# Mutating a nanobody against an Enterobacterales alpha/beta hydrolase

The target is an alpha/beta hydrolase from Enterobacterales, with the sequence: MTTTFIIVPGYTNSGPEHWQSFLERKYANVIRVIQDNWDSPNHHLWVKRLNETIENTIGDIILIGHSCGAVTVAQWAACSENRRVKAAILVAPADVDSELALDELHQQRPLSTEKLSIPSLLICSDNDEHLSYTRAHELASKWGSEIIVIEGGGHLHTAAGYGEWLEGENLIINFTGQQFIKDEM

The starting binder is a 125-residue nanobody (VHH), with the sequence: QVQLVESGGGSVQAGGSLRLSCAASGSISSIRTVGWFRQAPGKEREGVAALTSFLGATYYANSVKGRFTVSLDNAKNTVYLQMNSLKPEDTALYYCAALTYIIIGGLNPNLYDYWGQGTQVTVSA

Structure prediction before any mutation:
Amino acid sequence: MTTTFIIVPGYTNSGPEHWQSFLERKYANVIRVIQDNWDSPNHHLWVKRLNETIENTIGDIILIGHSCGAVTVAQWAACSENRRVKAAILVAPADVDSELALDELHQQRPLSTEKLSIPSLLICSDNDEHLSYTRAHELASKWGSEIIVIEGGGHLHTAAGYGEWLEGENLIINFTGQQFIKDEM
Amino acid sequence: QVQLVESGGGSVQAGGSLRLSCAASGSISSIRTVGWFRQAPGKEREGVAALTSFLGATYYANSVKGRFTVSLDNAKNTVYLQMNSLKPEDTALYYCAALTYIIIGGLNPNLYDYWGQGTQVTVSA
């Protein structure tokens, strides 16, 4: 029985050159949460769709969120229990509570600061415009997450150079002990 | 609390070699990343090399790649910086520094919490 990795994209979805999209294409055991409106990260609607995706997935689950998707994962974990979800990878969570956050992100407030009920890894950078270094450490502490800082990673998205992100695959494998299953091309 | 003590500095002619040591004590089990930094007179402190506990990954500044090697001796709780083919431009006060979390890269001195006192390296032409 294989573990399923569920990627959880952020605001505006993850385009075809995003590392999450590379994971989805490369690996048979990776699926994506599909939101009704990628331009409207509504707190309750996004958590609800994540929960539905989890309930419709068989076997053990690892969640991999990016930006506003990482916020959704943290919000889900704070108020839900599902024994099949074994860990969460939270990549560059967007600080939706920040005064600098885009107006569209305000509907995702408040950022959860509850300890997560599952093991978690926060991967961030030292120069993310959407998540300060200090705030990343604060969130990791409150969530009970391990933290890894990528020097110069920006927002860890396509424009920052994060397409096929082999180092990220290794970070996820090392933290979770779970393997991606190659999709033959 | 983590304490770091550098040793192994000294004077050497260009082309020579030195090995610096960074001995850690205190709460050493919490250390996840060790970096080597240097500061020449009138210059800002710059990253030289780093070693992190993620798969024993190492990182090097472009100016020292192929000449310097960072390594760990777990039995002695000591990180080494092997410096070969030394140049006068390598003359600086060398520091080791540590963190209790993993950094990918690890050459930005502003990210480090624990610092040694430094050891002088002087390379004559």

Residues are numbered sequentially along each chain, not by an antibody scheme. Every structure here is predicted, and every verdict on binding is computed from those structures rather than measured.

The site centres on a target strand, I147 to I150, which runs into a loop at E151. The nanobody's CDR3 lies alongside it, with I102 and I104 pairing backbone to backbone with target V149 and E151. On one flank, CDR3 reaches target D126 and the helix carrying Y133 and H137. On the other, CDR2 meets the helix carrying E167, L171 and N174.

Each round mutates the best design so far, called the reference, and is judged against it.

## Round 1: F54Y and G105K

Binder F54, in CDR2, rests on target L171 and N174, while G105, in CDR3, only grazes E151. The variant's predicted engagement with the target intensifies.

Y54 keeps the same partners, and K105 now lies against E151. A positive lysine beside a negative glutamate is a plausible benefit, although no salt bridge is modelled and neither mutation is tested alone. Both carry forward into the new reference.

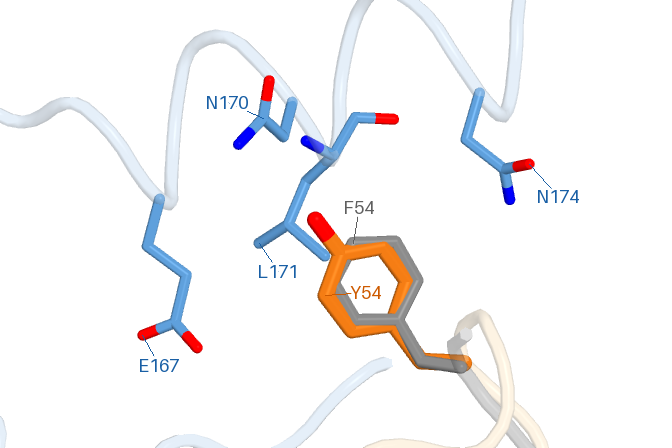
F54Y beside target E167, N170, L171 and N174, with the old side chain gray, the new one orange and target residues blue. Only one of the repeated predictions is pictured each time, with dashes for its possible hydrogen bonds; only those that persist from model to model count as bonds in the text.

## Round 2: L55F and N108Y

Binder L55, in CDR2, brushes target N174. N108, in CDR3, sits against E151 and hydrogen bonds to it through the backbone. Set against the reference, the variant's predicted binding is inferior.

F55 makes fuller contact with N174, and Y108 preserves the contacts of N108. However, binder G106 loses its backbone hydrogen bond to E151, so the added rings may disturb how the loop sits. Neither mutation is kept.

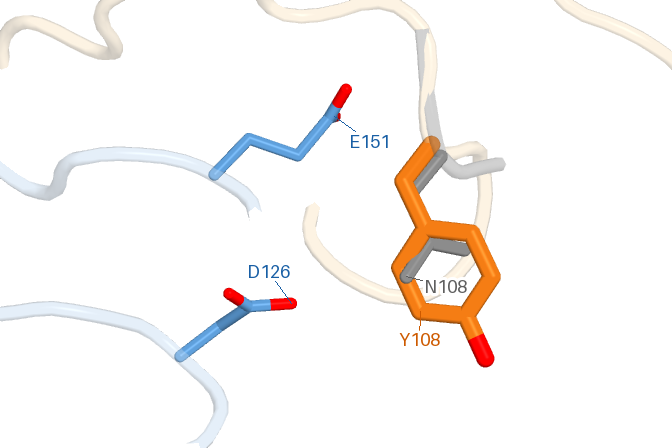
N108Y beside target D126 and E151.

## Round 3: Y54F, L55F and N108Y

The previous pair returns, along with a reversal at binder Y54, which lies on target L171 and N174. Together, the mutations compromise predicted affinity.

F54 adds contacts with target I148 and F175, F55 reaches L171, and Y108 reaches D126. The interface looks richer, so the contacts do not explain the loss. Touching more of the target is no guarantee of a better design, and the reference stands.

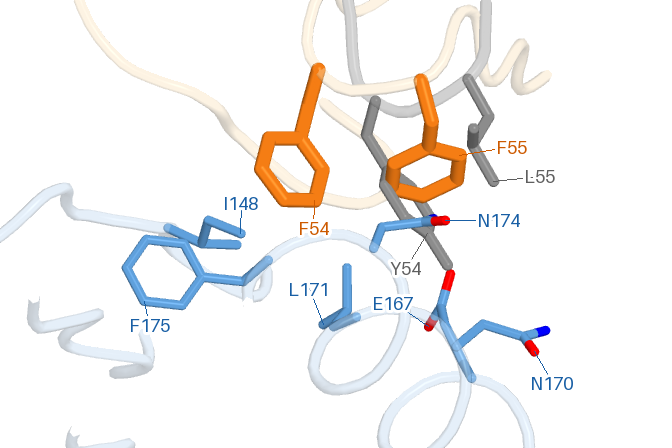
Y54F and L55F near target I148, L171, N174 and F175.

## Round 4: K105G and N108Y

Binder K105 and N108 both lean on target E151, and N108 also bonds to it through the backbone. If we introduce these mutations, the model gives much looser binding.

No reliable placement emerges, so there are no new contacts to read. Replacing lysine with glycine removes a positive charge and frees the backbone, which might unsettle this version of the loop. The variant is dropped.

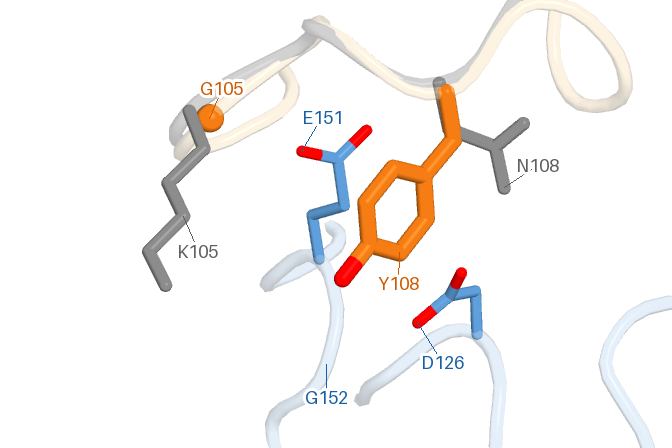
N108Y and K105G near target D126, E151 and G152.

## Round 5: I102L, I103Y and I104H

Binder I102 and I104 pair with the target backbone while their side chains cover I148 and, for I104, I150. Between them, I103 skims V149 and E151. The predicted effect on binding is strongly unfavorable.

The model cannot dock this variant with confidence. Isoleucine branches close to the backbone and favors an extended strand, so replacing three at once may weaken the pairing. Histidine is also a more polar partner for the target's isoleucines. The original residues stay.

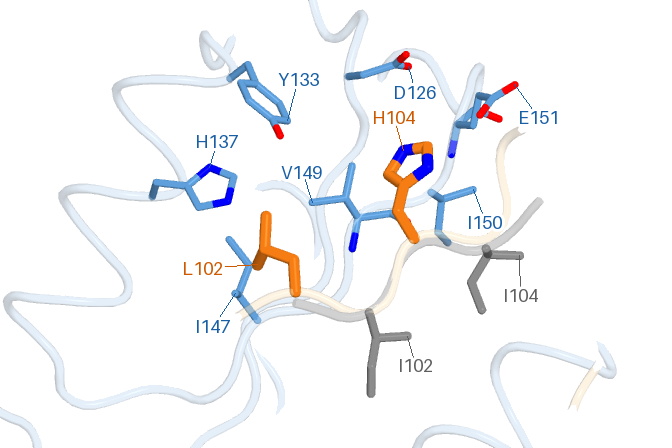
I102L and I104H overlaid on the reference pose, near target I147, V149, I150 and E151.

## Round 6: L99T, K105G and N108Y

This round repeats the mutations of round 4, where both old residues touch target E151. It adds one at binder L99, a CDR3 residue with no consistent target contact. The complex is predicted to bind more tightly than the reference.

T99 also stays off the target, G105 grazes E151, and Y108 spreads across D126 and E151 while keeping its backbone bond. L99T is the only difference from round 4, so it accounts for the turnaround in this background. Its effect is presumably indirect, perhaps through the shape of the base of CDR3. All three mutations enter the reference.

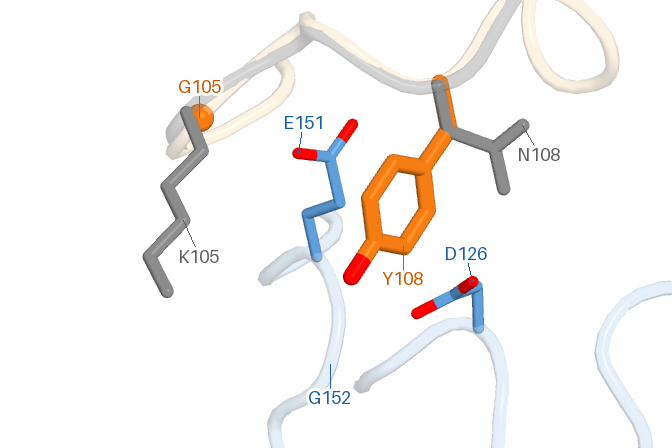
N108Y and K105G near target D126, E151 and G152.

## Round 7: Y54I, Y101W and L107I

Binder Y54 contacts target L171 and N174, and in this reference also hydrogen bonds to the L171 backbone. In CDR3, Y101 rests on H137 and I147, and the L107 backbone bonds to E151. The variant's predicted engagement fades sharply.

Its position on the target is uncertain. Removing the ring at 54, enlarging the ring at 101 or moving the branch point at 107 could each be responsible. None is retained.

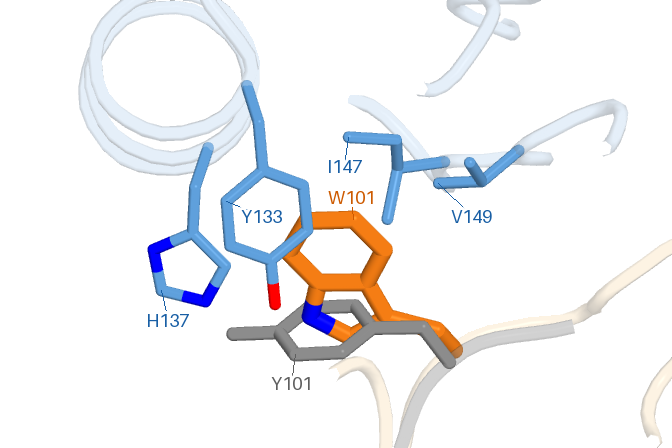
Y101W near target Y133, H137, I147 and V149.

## Round 8: Y101F and L107W

Two of those binder positions change again: Y101, against target H137 and I147, and L107, whose backbone holds E151. Compared with the reference, predicted binding is far inferior.

No convincing complex forms in the model. Y101F removes only a hydroxyl, whereas L107W puts a large ring system into the turn around E151. That makes the tryptophan a natural suspect, although the pair cannot be separated. The reference is unchanged.

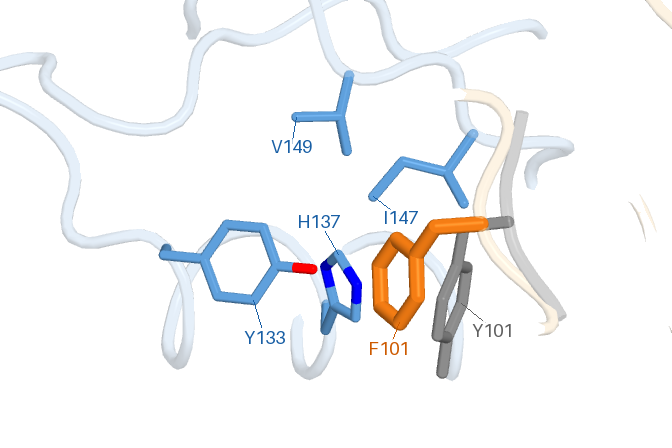
Y101F overlaid on the reference pose, near target Y133, H137, I147 and V149.

## Round 9: I104P and L111F

Binder I104 covers target I148 and I150 and pairs with the backbone of V149 and E151. L111, later in CDR3, lies on D126 and Y133. These mutations severely compromise predicted affinity.

The variant finds no dependable binding position. Proline lacks the backbone NH that a paired strand donates, so I104P probably breaks the pairing. We cannot tell whether F111 would be tolerated alone, and both are discarded.

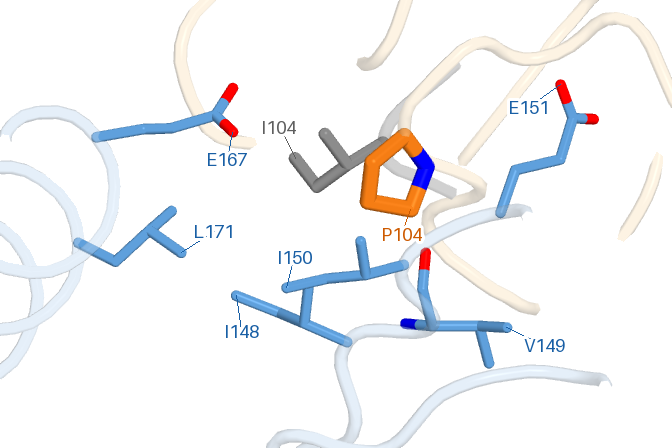
I104P overlaid on the reference pose, beside target I148, V149, I150 and E151.

## Round 10: I102F, G106P and Y108W

Binder I102 touches target I148 and pairs with V149. G106 and Y108 both make backbone bonds to E151, and Y108 also covers D126 and E151. With these mutations, we expect much looser binding.

Again the docking is too uncertain to interpret. Proline at 106 removes an NH and restricts a flexible turn, which could spoil the hold on E151. The larger side chains at 102 and 108 may also contribute. Nothing carries forward.

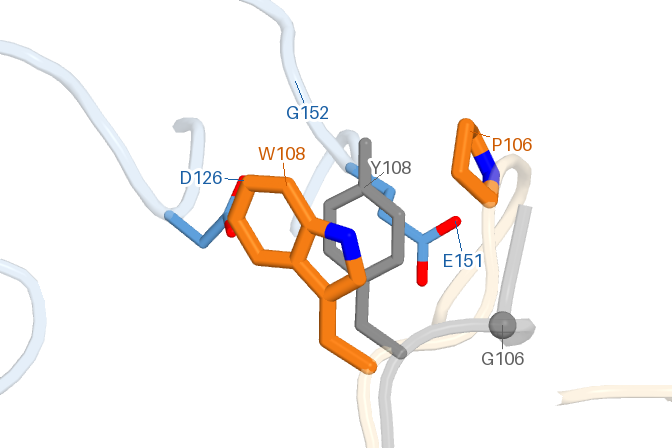
Y108W and G106P overlaid on the reference pose, near target D126, E151 and G152.

## Round 11: Y101M and I103Y

Binder Y101 sits on target H137 and I147, while I103 only lightly meets V149 and E151. The computed effect on binding is strongly unfavorable.

M101 shifts to Y133 and V149. Y103 settles against V149 and E151 and gains a hydrogen bond to D126. These reasonable-looking contacts leave the large drop unexplained. I103Y also appears in round 5, so lost strand preference is a possibility, but it is never tested alone. The reference stays.

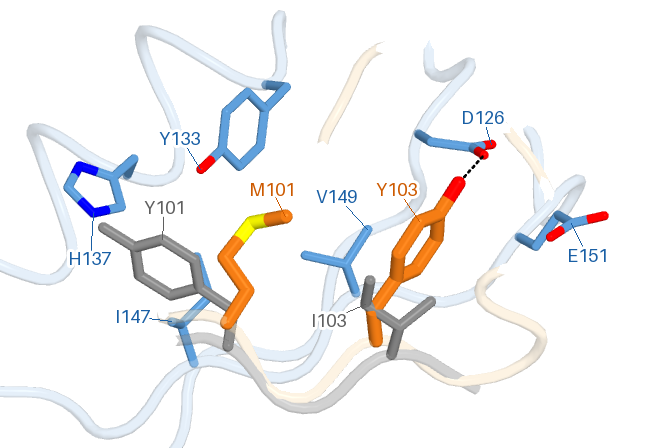
Y101M and I103Y near target D126, Y133, H137, I147, V149 and E151.

## Round 12: Y54F and Y101V

Binder Y54 lies on target L171 and N174 and bonds to the L171 backbone, while Y101 contacts H137 and I147. The modelled complex binds more tightly than the reference.

F54 gives up the hydrogen bond but adds contact with N170, and nearby binder Y59 gains a hydrogen bond to target E167. V101 now rests on V149. Small and branched near the backbone, valine may suit this strand better than the tryptophan, phenylalanine and methionine tried earlier, though each came with other changes. Both mutations join the reference, sharing the credit.

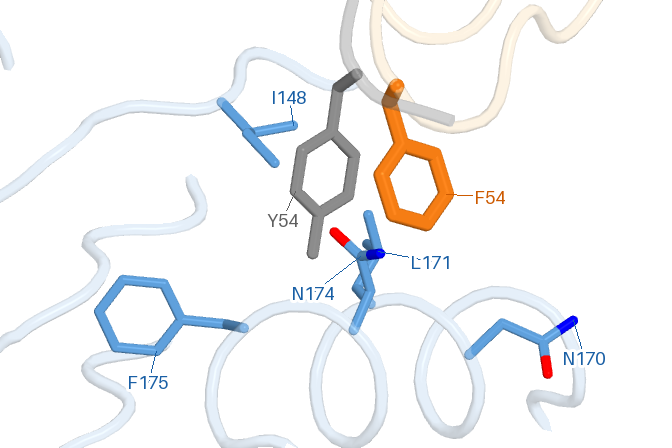
Y54F near target I148, N170, L171, N174 and F175.

## Round 13: Y59H and G106Y

Binder Y59, in CDR2, hydrogen bonds to target E167, and the G106 backbone bonds to E151. The variant's predicted engagement falls away steeply.

The model no longer settles on a bound arrangement. Histidine may be too short to reach E167. Tyrosine at 106, like proline before it, may resist a backbone shape that glycine adopts easily. Both are set aside.

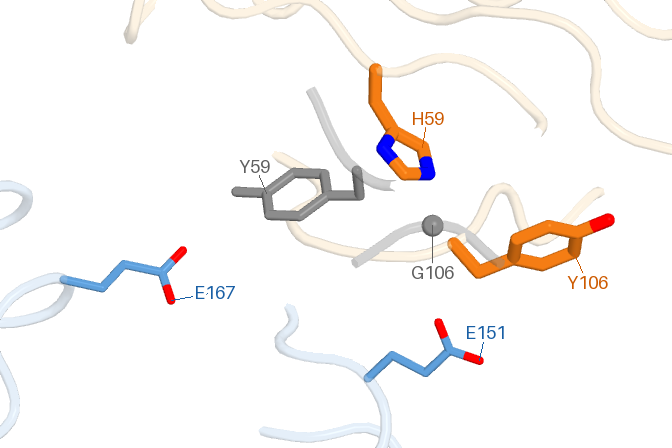
G106Y and Y59H with target E151 and E167.

## Round 14: G105A, L107K and Y108L

Binder G105 brushes target E151. L107 and Y108 bond to it through their backbones, and Y108 also leans on it. Against the reference, predicted binding is inferior.

The new residues keep those contacts, and binder I103 and L111 now press on E151 too, but Y59 loses its bond to E167. A CDR3 change may therefore shift the whole nanobody at CDR2's expense. K107 forms no modelled salt bridge, and the variant is not kept.

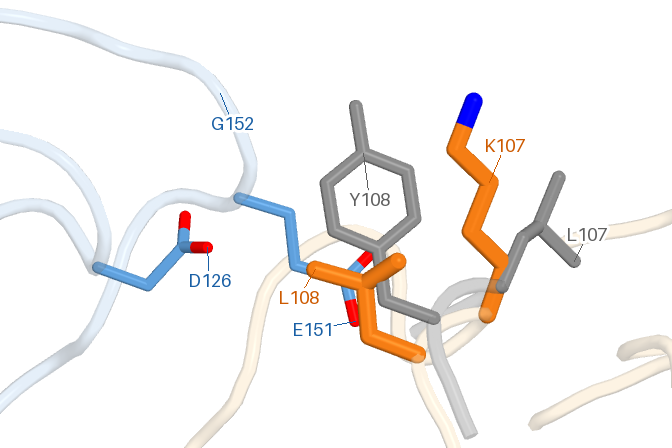
Y108L and L107K near target D126, E151 and G152.

## Round 15: G105A and L107Y

Binder G105, at the edge of target E151, changes again, together with L107, whose backbone bonds to that glutamate. The pair greatly compromises predicted affinity.

Both contacts persist, and I103 moves more firmly onto E151, so the contacts offer no clear cause. G105A is shared with round 14, hinting that even a methyl group may strain this turn, but L107 changes both times too. The reference holds.

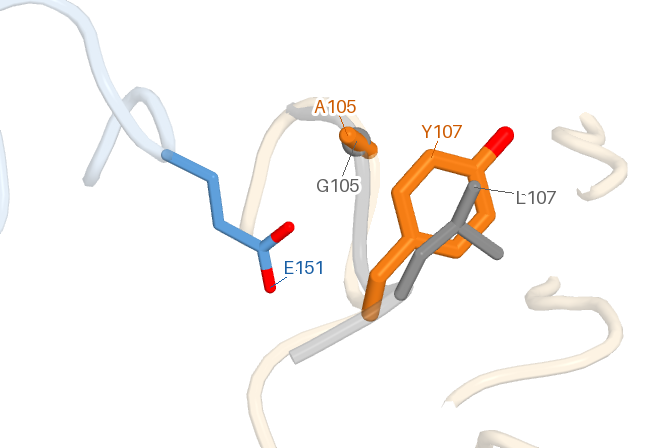
L107Y and G105A beside target E151.

## The resulting design

The best design overall comes from round 12, with the sequence: QVQLVESGGGSVQAGGSLRLSCAASGSISSIRTVGWFRQAPGKEREGVAALTSFLGATYYANSVKGRFTVSLDNAKNTVYLQMNSLKPEDTALYYCAATTVIIIGGLYPNLYDYWGQGTQVTVSA

It differs from the start by L99T, Y101V and N108Y, since positions 54 and 105 have returned to their original residues. Its predicted binding is far better than the start's, with moderate confidence in the modelled interface.

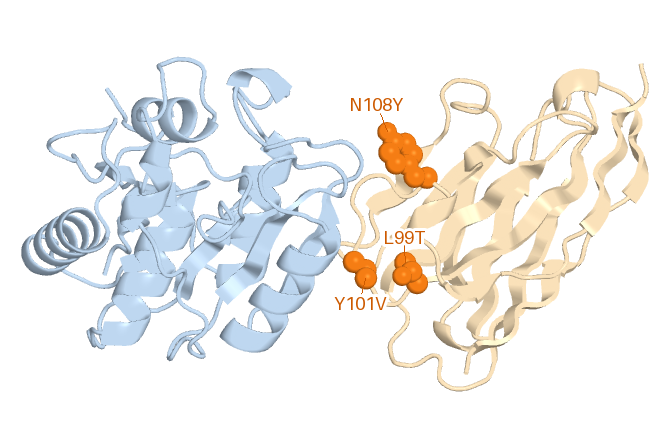
The final complex, with the target pale blue, the binder pale orange and side chains that differ from the start as orange spheres.

## What this target wants from a binder

The predictions favor a CDR3 strand paired with the backbone of target V149 and E151. Branched hydrophobic side chains suit it: binder V101 against V149, I102 against I148, and I104 against I148 and I150. Off the interface, threonine at 99 appears to support the loop that carries Y108.

Target E151 is held by the backbones of binder G106, L107 and Y108, with the Y108 ring resting against it. The best model keeps glycine at 105 and 106, although lysine at 105 also appears in an improved design.

On the flanks, the predictions favor an aromatic ring at binder 54 against target L171 and N174, Y59 reaching E167, and leucine at 111 against D126 and Y133.

They disfavor variants with proline at 104 or 106, tyrosine at 103, phenylalanine at 55, or any tested replacement for L107. All of these come with other mutations, so they are cautions rather than isolated effects. Extra contacts alone are a poor guide, as several variants gain them while losing predicted affinity.